A minibinder against bacterial hemerythrin

Target hemerythrin: MNITQALVDHHGVLRQLFEQSKTNIAVADDFIRHLTVHHTMEEKYFYDILEGEAQAHKKALEAVNEHHIIEMIIKDLQRFPRDHENFAIKVESLGEYTTHHLDEEETVIFPMAEQLLPPENQATLGTLFAQAKTMLLGITLPPVPGKAGSKAGKALIGAKKKEAPVKPAAVETRTLPPDLGIGSLRK

Starting 65-residue binder: SSEIEKEIAALLKKYLKVKGLDVEEYEDDIEELVDSVKEYKKENPDATNEELAARMFFMAWNFLN

Here is the predicted structure of the unmutated complex.
């Protein structure tokens, strides 16, 4: 499976999780976790490579800037009271912005990358993306045991520390929403 | 078991070429990573080849960049 196909397959999972969150807000945690892992691995195994291609350089930087915007939306959401009526509306805003970003990748950026990158490199990157995604989602690997004394063992420990967005960022400061006539969407 | 480490190492060398990096500069680092996976297998005898590959590739990415 090449890198663009691996990315599109995970986009399908993200879209499904977003749709599910509309009727079950508890799914928002899985949506955010998958989205965070997706963008982390996409930057490492796709955009870092694509930035080196002159024809795609600007597009790659723009896409990564959009990842940073999404990350800021996620941080805002993680600090927001989950029992507030606006929480679900913030999740929907995140999902809609994300969907637009994914659509642009699939229609513009991924076709461009498929023309610019050698097929063998696309296959190598796709394998790396899938393996790293599996590790970060914690589907197949337990937490790292004790350290080895080697340089590679130290890298293993460092990777574990950044592996999962297991986030305590539930800031319980009840920031009251502005009652500025947002009307029927507020409770 | 030893075959999975060789397959992973070969794929890491291909990745270095994709990044435009000199494979020879990383040979010792790759060998250390392979040795780390061997140590992990000793501590985790139930680990599957799939788990070892995923762990090694993720470690290599963070290690190399």
């Amino acid at each position: 499976m090449n890198i663009t196909q691996a990315l599109v397959d995970h986009h399908g999972v993200l879209r499904q999780l977003f749709e599910q969150s509309k009727t079950n807000i508890a799914v928002a945690d899985d949506f955010i976790r998958h989205l965070t892992v997706h963008h982390t691995m996409e930057e490492k195994y796709f955009y870092d490579i694509l930035e080196g291609e002159a024809q795609a350089h600007k597009k790659a930087l723009e896409a990564v800037n959009e990842h940073h915007i999404i990350e800021m939306i996620i941080k805002d959401l993680q600090r927001f009271p989950r029992d507030h009526e606006n929480f679900a509306i913030k999740v929907e805003s995140l999902g809609e912005y994300t969907t637009h970003h994914l659509d642009e990748e699939e229609t513009v950026i991924f076709p461009m990358a498929e023309q610019l990158l050698p097929p063998e490199n696309q296959a190598t990157l796709g394998t790396l993306f899938a393996q790293a995604k599996t590790m970060l989602l914690g589907i197949t690997l337990p937490p790292v045991p004790g350290k080895a004394g080697s340089k590679a063992g130290k890298a293993l420990i460092g990777a574990k520390k950044k592996e999962a967005p297991v986030k305590p960022a539930a800031v319980e400061t009840r920031t009251l929403p502005p009652d500025l006539g947002i009307g029927s969407l507020r409770k | 078991s030893s075959e999975i480490e060789k397959e992973i190492a070969a794929l890491l060398k291909k990745y270095l070429k994709v990044k435009g990096l000199d494979v020879e500069e990383y040979e010792d680092d790759i060998e250390e990573l392979v040795d780390s996976v061997k140590e992990y297998k000793k501590e985790n005898p139930d680990a599957t080849n799939e788990e070892l590959a995923a762990r090694m590739f993720f470690m290599a990415w963070n290690f190399l960049n």

The site lay mostly on target helices. From the binder's first helix, Leu11, Tyr15, Val18 and Lys19 covered target Tyr45, Ile49 and the face running from Asn121 to Leu128. From its third, Phe57, Phe58 and Trp61 met target Lys44, Tyr45, Leu128, Gln131, Met135 and Leu136, while its second reached target Pro145 and Ala152. All structures and binding changes here were computed, not measured.

1. V18T+S36N+E51K scored below the starting design. Binder Val18 had rested against target Ile49, Asn121 and Leu125, whereas the other two positions had made no lasting contact. Threonine may have been too polar for that patch, but no reliable pose emerged to check this.

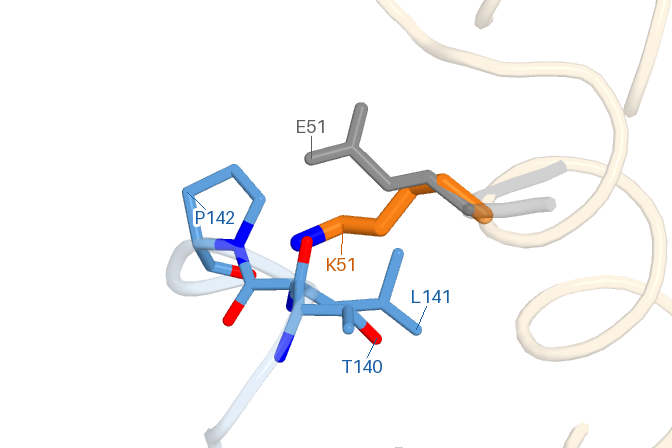
E51K overlaid on the earlier pose near target Thr140, Leu141 and Pro142, with the old side chain gray, the new one orange and target residues blue. Dashes in these pictures mark polar contacts in a single prediction; the description keeps to bonds found in a majority of the models.

2. S36N+W61Y+F63Y scored about level with the start, which was retained. Binder Trp61 had lain against target Lys44 and Tyr45, and binder Phe63 had grazed target Ala152. Both positions stayed aromatic, though the variant could not be placed with confidence.

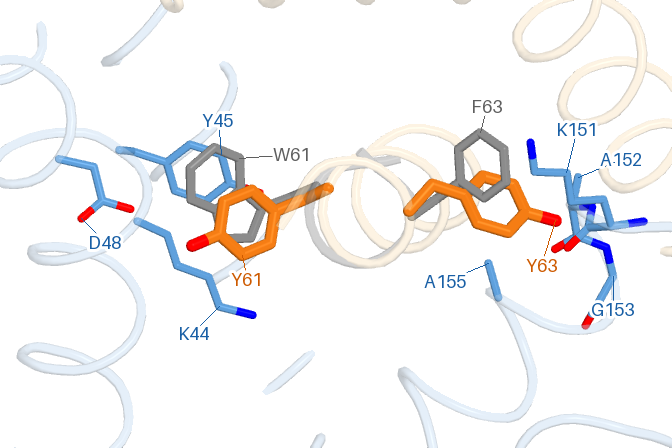
F63Y and W61Y overlaid on the earlier pose near target Lys44, Tyr45 and Ala152.

3. I8Q+N44Y+A54S was computed to be highly favorable and became the best design so far. Binder Gln8 hydrogen-bonded to target Gln131, which isoleucine's side chain cannot do, and Ser54 settled against target Met135, which alanine had only brushed. Binder Tyr44 made no steady contact. The two new interactions plausibly outweighed the packing lost at binder Lys19 and Phe57 as the pose moved.

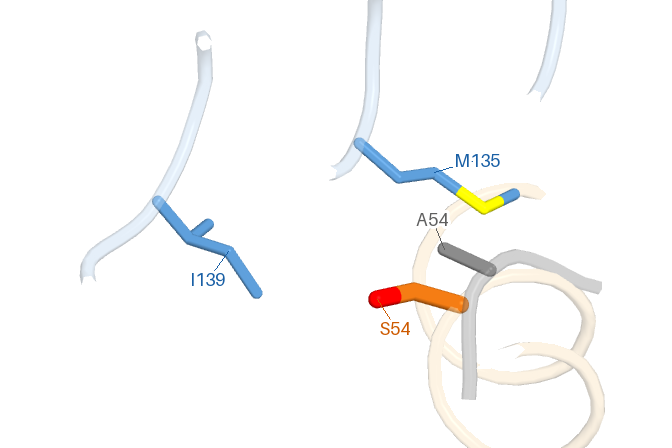
A54S beside target Met135 and Ile139, with the old binder overlaid on the new pose.

4. Y15R+Y26F+D29E scored far below design 3. Binder Tyr15 had nestled among target Tyr45, Leu125 and Leu128 and hydrogen-bonded to the backbone of target Lys44; the other two positions were peripheral. A charge in that hydrophobic patch was the likeliest cause, although there was no dependable pose.

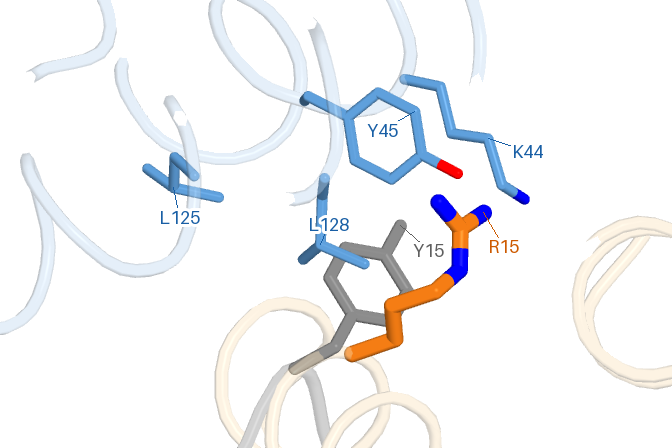
Y15R overlaid on the earlier pose among target Lys44, Tyr45, Leu125 and Leu128.

5. Q8I+N62H+F63M was predicted to bind much more weakly than design 3. Its placement was uncertain, but restoring isoleucine necessarily removed the side-chain hydrogen bond to target Gln131. Replacing binder Phe63, which had leaned on target Ala159, may also have contributed.

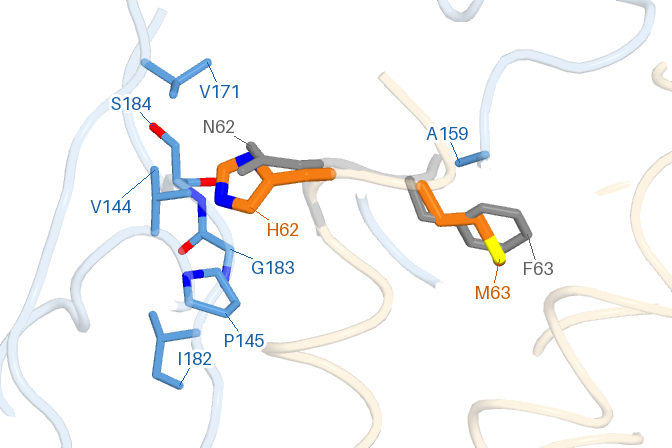
N62H and F63M overlaid on the earlier pose near target Val144, Pro145 and Ala159.

6. A53S+R55Y scored above design 3 and was carried forward. Binder Arg55 had found no steady partner, whereas tyrosine lay against target Pro142, Ala152 and Leu156 and hydrogen-bonded to the Ala152 backbone. A ring suits such nonpolar surroundings, and probably mattered more than binder position 53, which still only grazed target Met135. The pose also shifted, bringing binder Trp61 onto target Ala132.

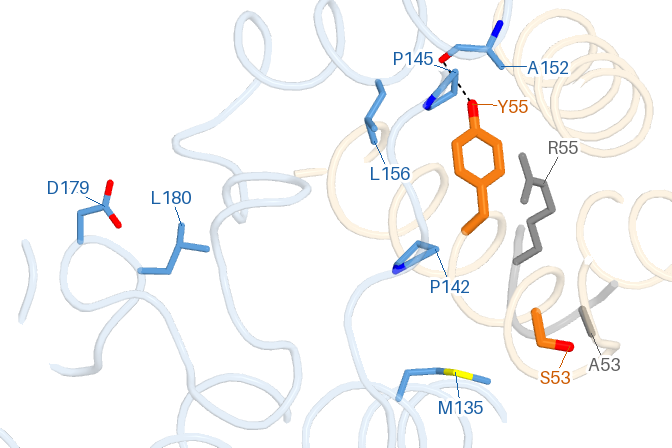
R55Y and A53S with target Met135, Pro142, Ala152 and Leu156.

7. A10E+E51Q+F57L was predicted to bind more tightly than design 6, and became the best design so far. Binder Gln51 met target Ile139 and hydrogen-bonded to the Thr140 backbone, where glutamate had hardly engaged. The smaller Leu57 kept target Gln131, Ala132 and Met135 but released Leu136; Glu10 had no steady partner. In the shifted pose, binder Tyr40 and Tyr44 hydrogen-bonded to the backbones of target Pro142 and Pro143, respectively. A better fit along this loop may explain the gain.

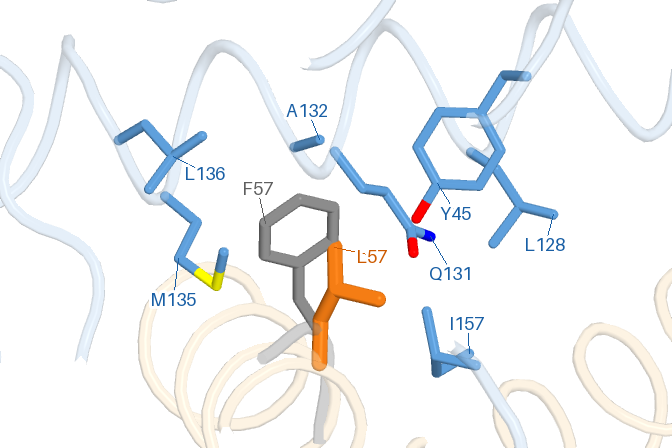
F57L among target Gln131, Ala132, Met135 and Leu136.

8. E43A+F58S+W61M was computed to be unfavorable relative to design 7. Binder Trp61 had spanned target Thr40, Lys44, Tyr45, Ala132, Met135, Leu136 and Thr173, but methionine reached only target Met41. New contacts from binder Ala43 to target Pro145 and Ser58 to target Met135 apparently could not compensate for the broad indole ring.

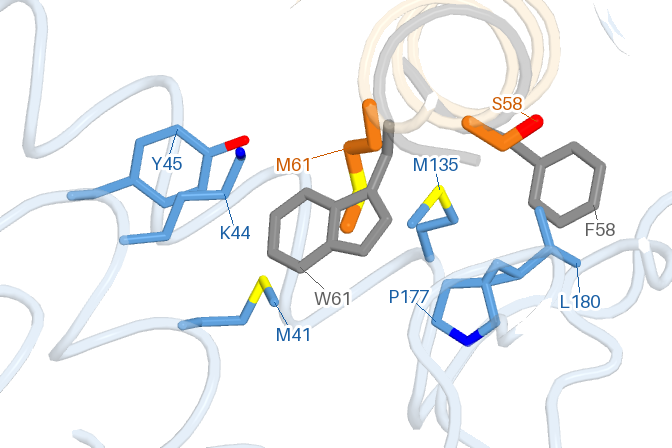
W61M and F58S near target Met41, Tyr45 and Met135, with the old binder overlaid on the new pose.

9. L16F+S54E+F63Q scored far below design 7. No trustworthy pose was obtained. Of the replaced binder residues, only Ser54 had been firmly in contact, so a long, charged glutamate against target Met135 was a reasonable suspect.

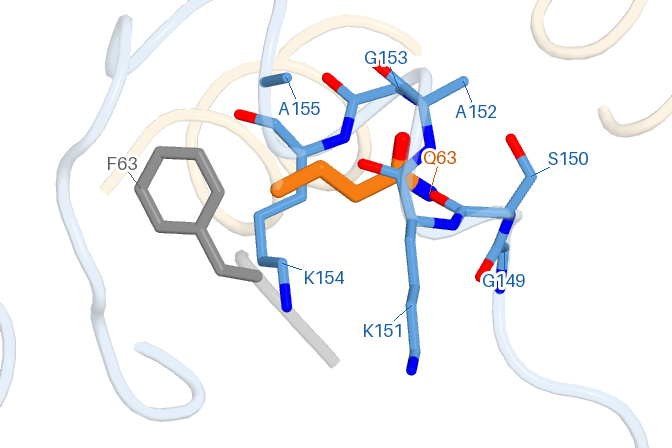
F63Q overlaid on the earlier pose beside target Gly149 through Ala155.

10. With L11Y+L16I+F63I, predicted binding was much weaker than for design 7. Binder Leu11 had fitted against target Thr124, Thr127 and Leu128; tyrosine kept only Thr127, and binder Val18 slipped off target Thr124. Neither new isoleucine made steady contact. The ring may have been too bulky for this meeting of helices.

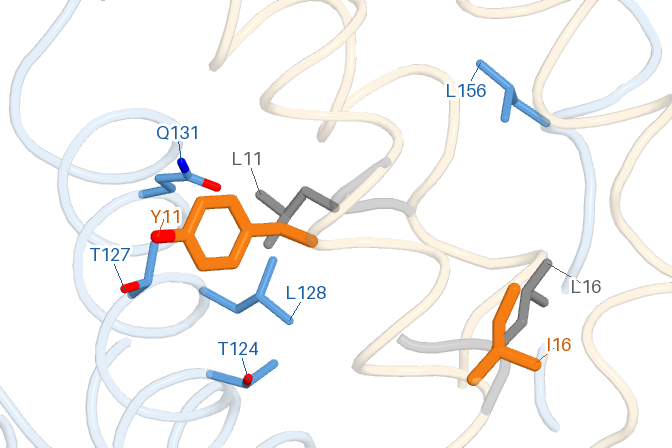
L11Y and L16I with target Thr124, Thr127 and Leu128.

11. L33Q+A60F+F63M scored below design 7. Binder Leu33 had made a hydrophobic contact with target Leu156 that the polar glutamine did not maintain, and neither Phe60 nor Met63 engaged the target. That loss, along with binder Leu57 moving off target Met135, could account for the drop.

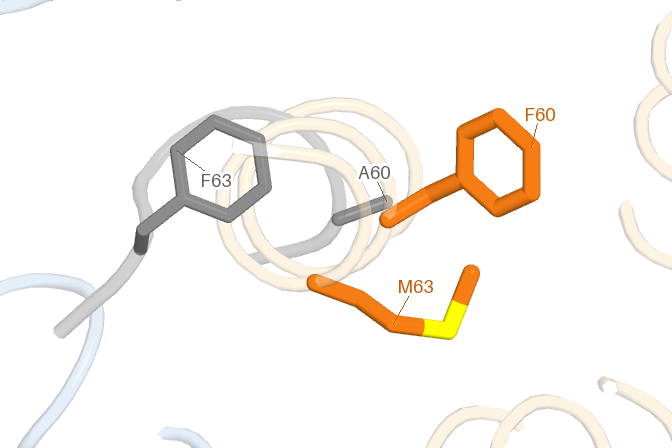
F63M and A60F, with the old binder overlaid on the new pose and no target residue close enough to draw.

12. L12F+M59Y was computed to be unfavorable against design 7. Both rings gained packing, binder Phe12 on target Leu128 and Tyr59 on target Leu156. However, the binder moved, and its Tyr40 and Tyr44 lost their hydrogen bonds to the target loop, suggesting that the added contacts were worth less than those displaced.

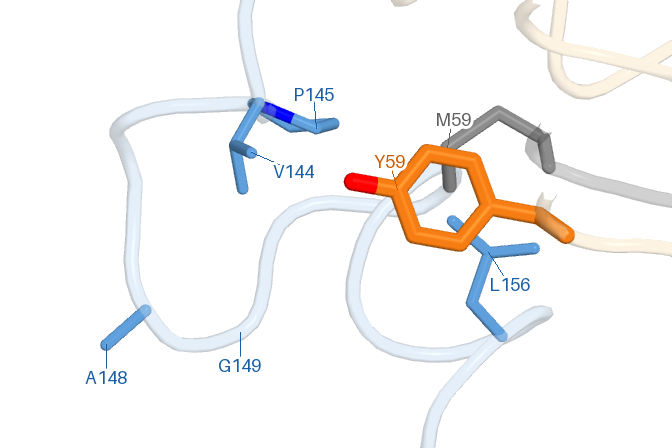
M59Y near target Val144, Gly149 and Leu156.

13. V18A+S54Y+L57M was predicted to bind far more weakly than design 7. Binder Ala18 kept target Asn121 but gave up Ile49, Thr124 and Leu125. Binder Tyr54 lay on target Gln131 and Thr134 instead of Met135, and Met57 traded target Met135 for Leu128. The loop hydrogen bonds from binder Tyr40 and Tyr44 also disappeared. Removing bulk in one place and adding it in another probably unseated the binder.

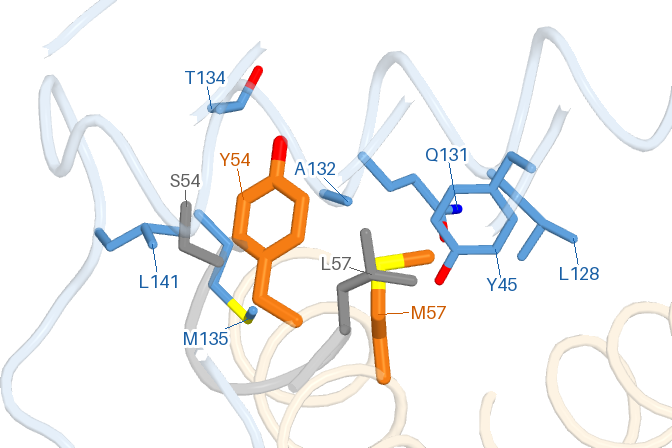
L57M and S54Y with target Leu128, Gln131, Thr134 and Met135.

14. Y44N+Y55Q scored below design 7. Binder Tyr44 had covered target Pro142 and Pro143 and bonded to the latter's backbone, whereas the shorter asparagine merely brushed Pro142. Binder position 55 exchanged target Val144 for Leu141, and binder Tyr40 and Gln51 lost their hydrogen bonds. One or both replaced tyrosines therefore seemed to help hold the loop.

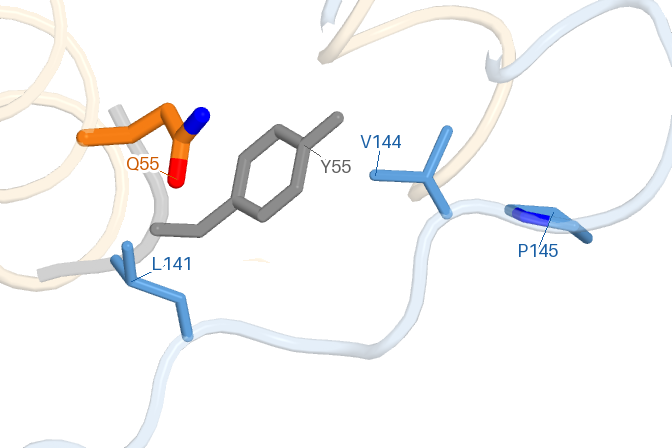
Y55Q beside target Leu141, Val144 and Pro145.

15. For Q8N+E32D+L57M, the prediction was weaker binding than for design 7. Binder Asn8 still hydrogen-bonded to target Gln131, Met57 kept leucine's partners, and Asp32 stayed peripheral, so the substituted residues' contacts did not explain the result. Elsewhere, binder Trp61 left target Tyr45 and Val18 left target Thr124, although binder Lys19 gained a salt bridge to target Asp48.

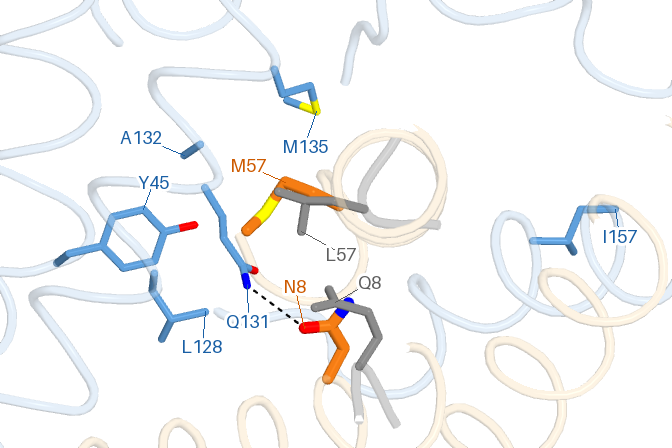
L57M and Q8N with target Gln131, Ala132 and Met135.

16. S54D+Y55L+L57P was computed to be strongly unfavorable compared with design 7. Binder Asp54 and Pro57 both lost target Met135, Leu55 lost target Val144, and the bond from binder Gln8 to target Gln131 broke. Proline may have distorted the third helix, and aspartate is a poor match for methionine, but their effects could not be separated.

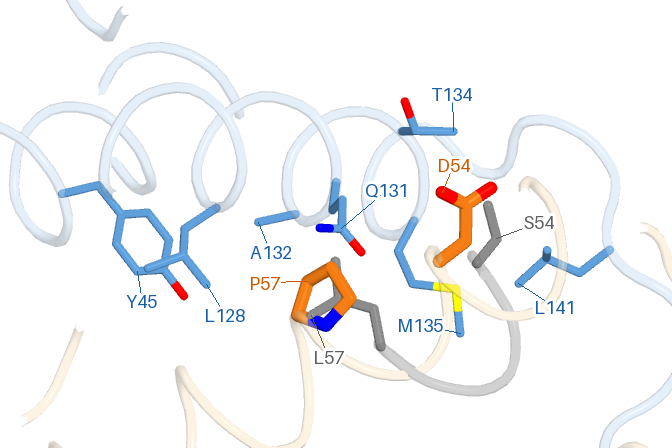
L57P and S54D near target Gln131, Thr134 and Met135.

Design 7 was the best overall and scored far above the start, carrying I8Q+A10E+N44Y+E51Q+A53S+A54S+R55Y+F57L.

Its sequence: SSEIEKEQAELLKKYLKVKGLDVEEYEDDIEELVDSVKEYKKEYPDATNEQLSSYMLFMAWNFLN

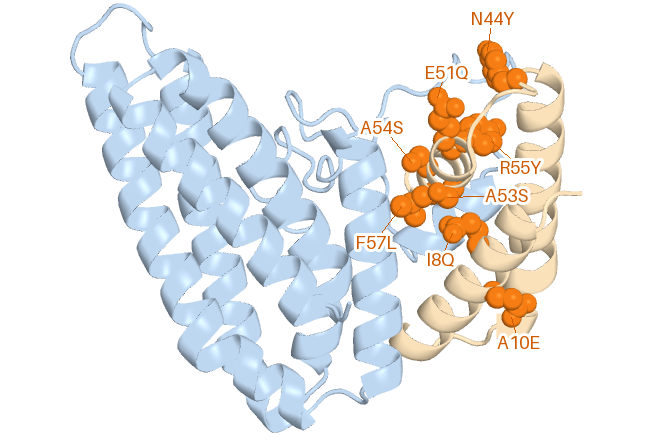
The final complex, with the target pale blue, the binder pale orange and side chains that differ from the start as orange spheres.

On the target's helices, the predictions favored closely fitted, largely nonpolar packing. Binder Leu11, Tyr15 and Val18 covered the patch around target Tyr45, Leu125 and Leu128, binder Trp61 bridged the target's Tyr45 and Met135 regions, and binder Leu33 met target Leu156. Next to target Met135, the preferred binder residues were a small serine at 54 and leucine at 57.

Around that core, they favored neutral hydrogen-bonding side chains on the binder: Gln8 for target Gln131, and Tyr40, Tyr44 and Gln51 for the backbone of the target's proline-rich loop, with Tyr55 against target Val144. They disfavored designs with charge at binder position 15 or 54, large rings at 11 or 54, a smaller or more polar residue at 18, methionine at 61, proline in the third helix, or extra packing gained at the expense of the loop hydrogen bonds. Because substitutions always came in groups, each of these single-position preferences remains an inference.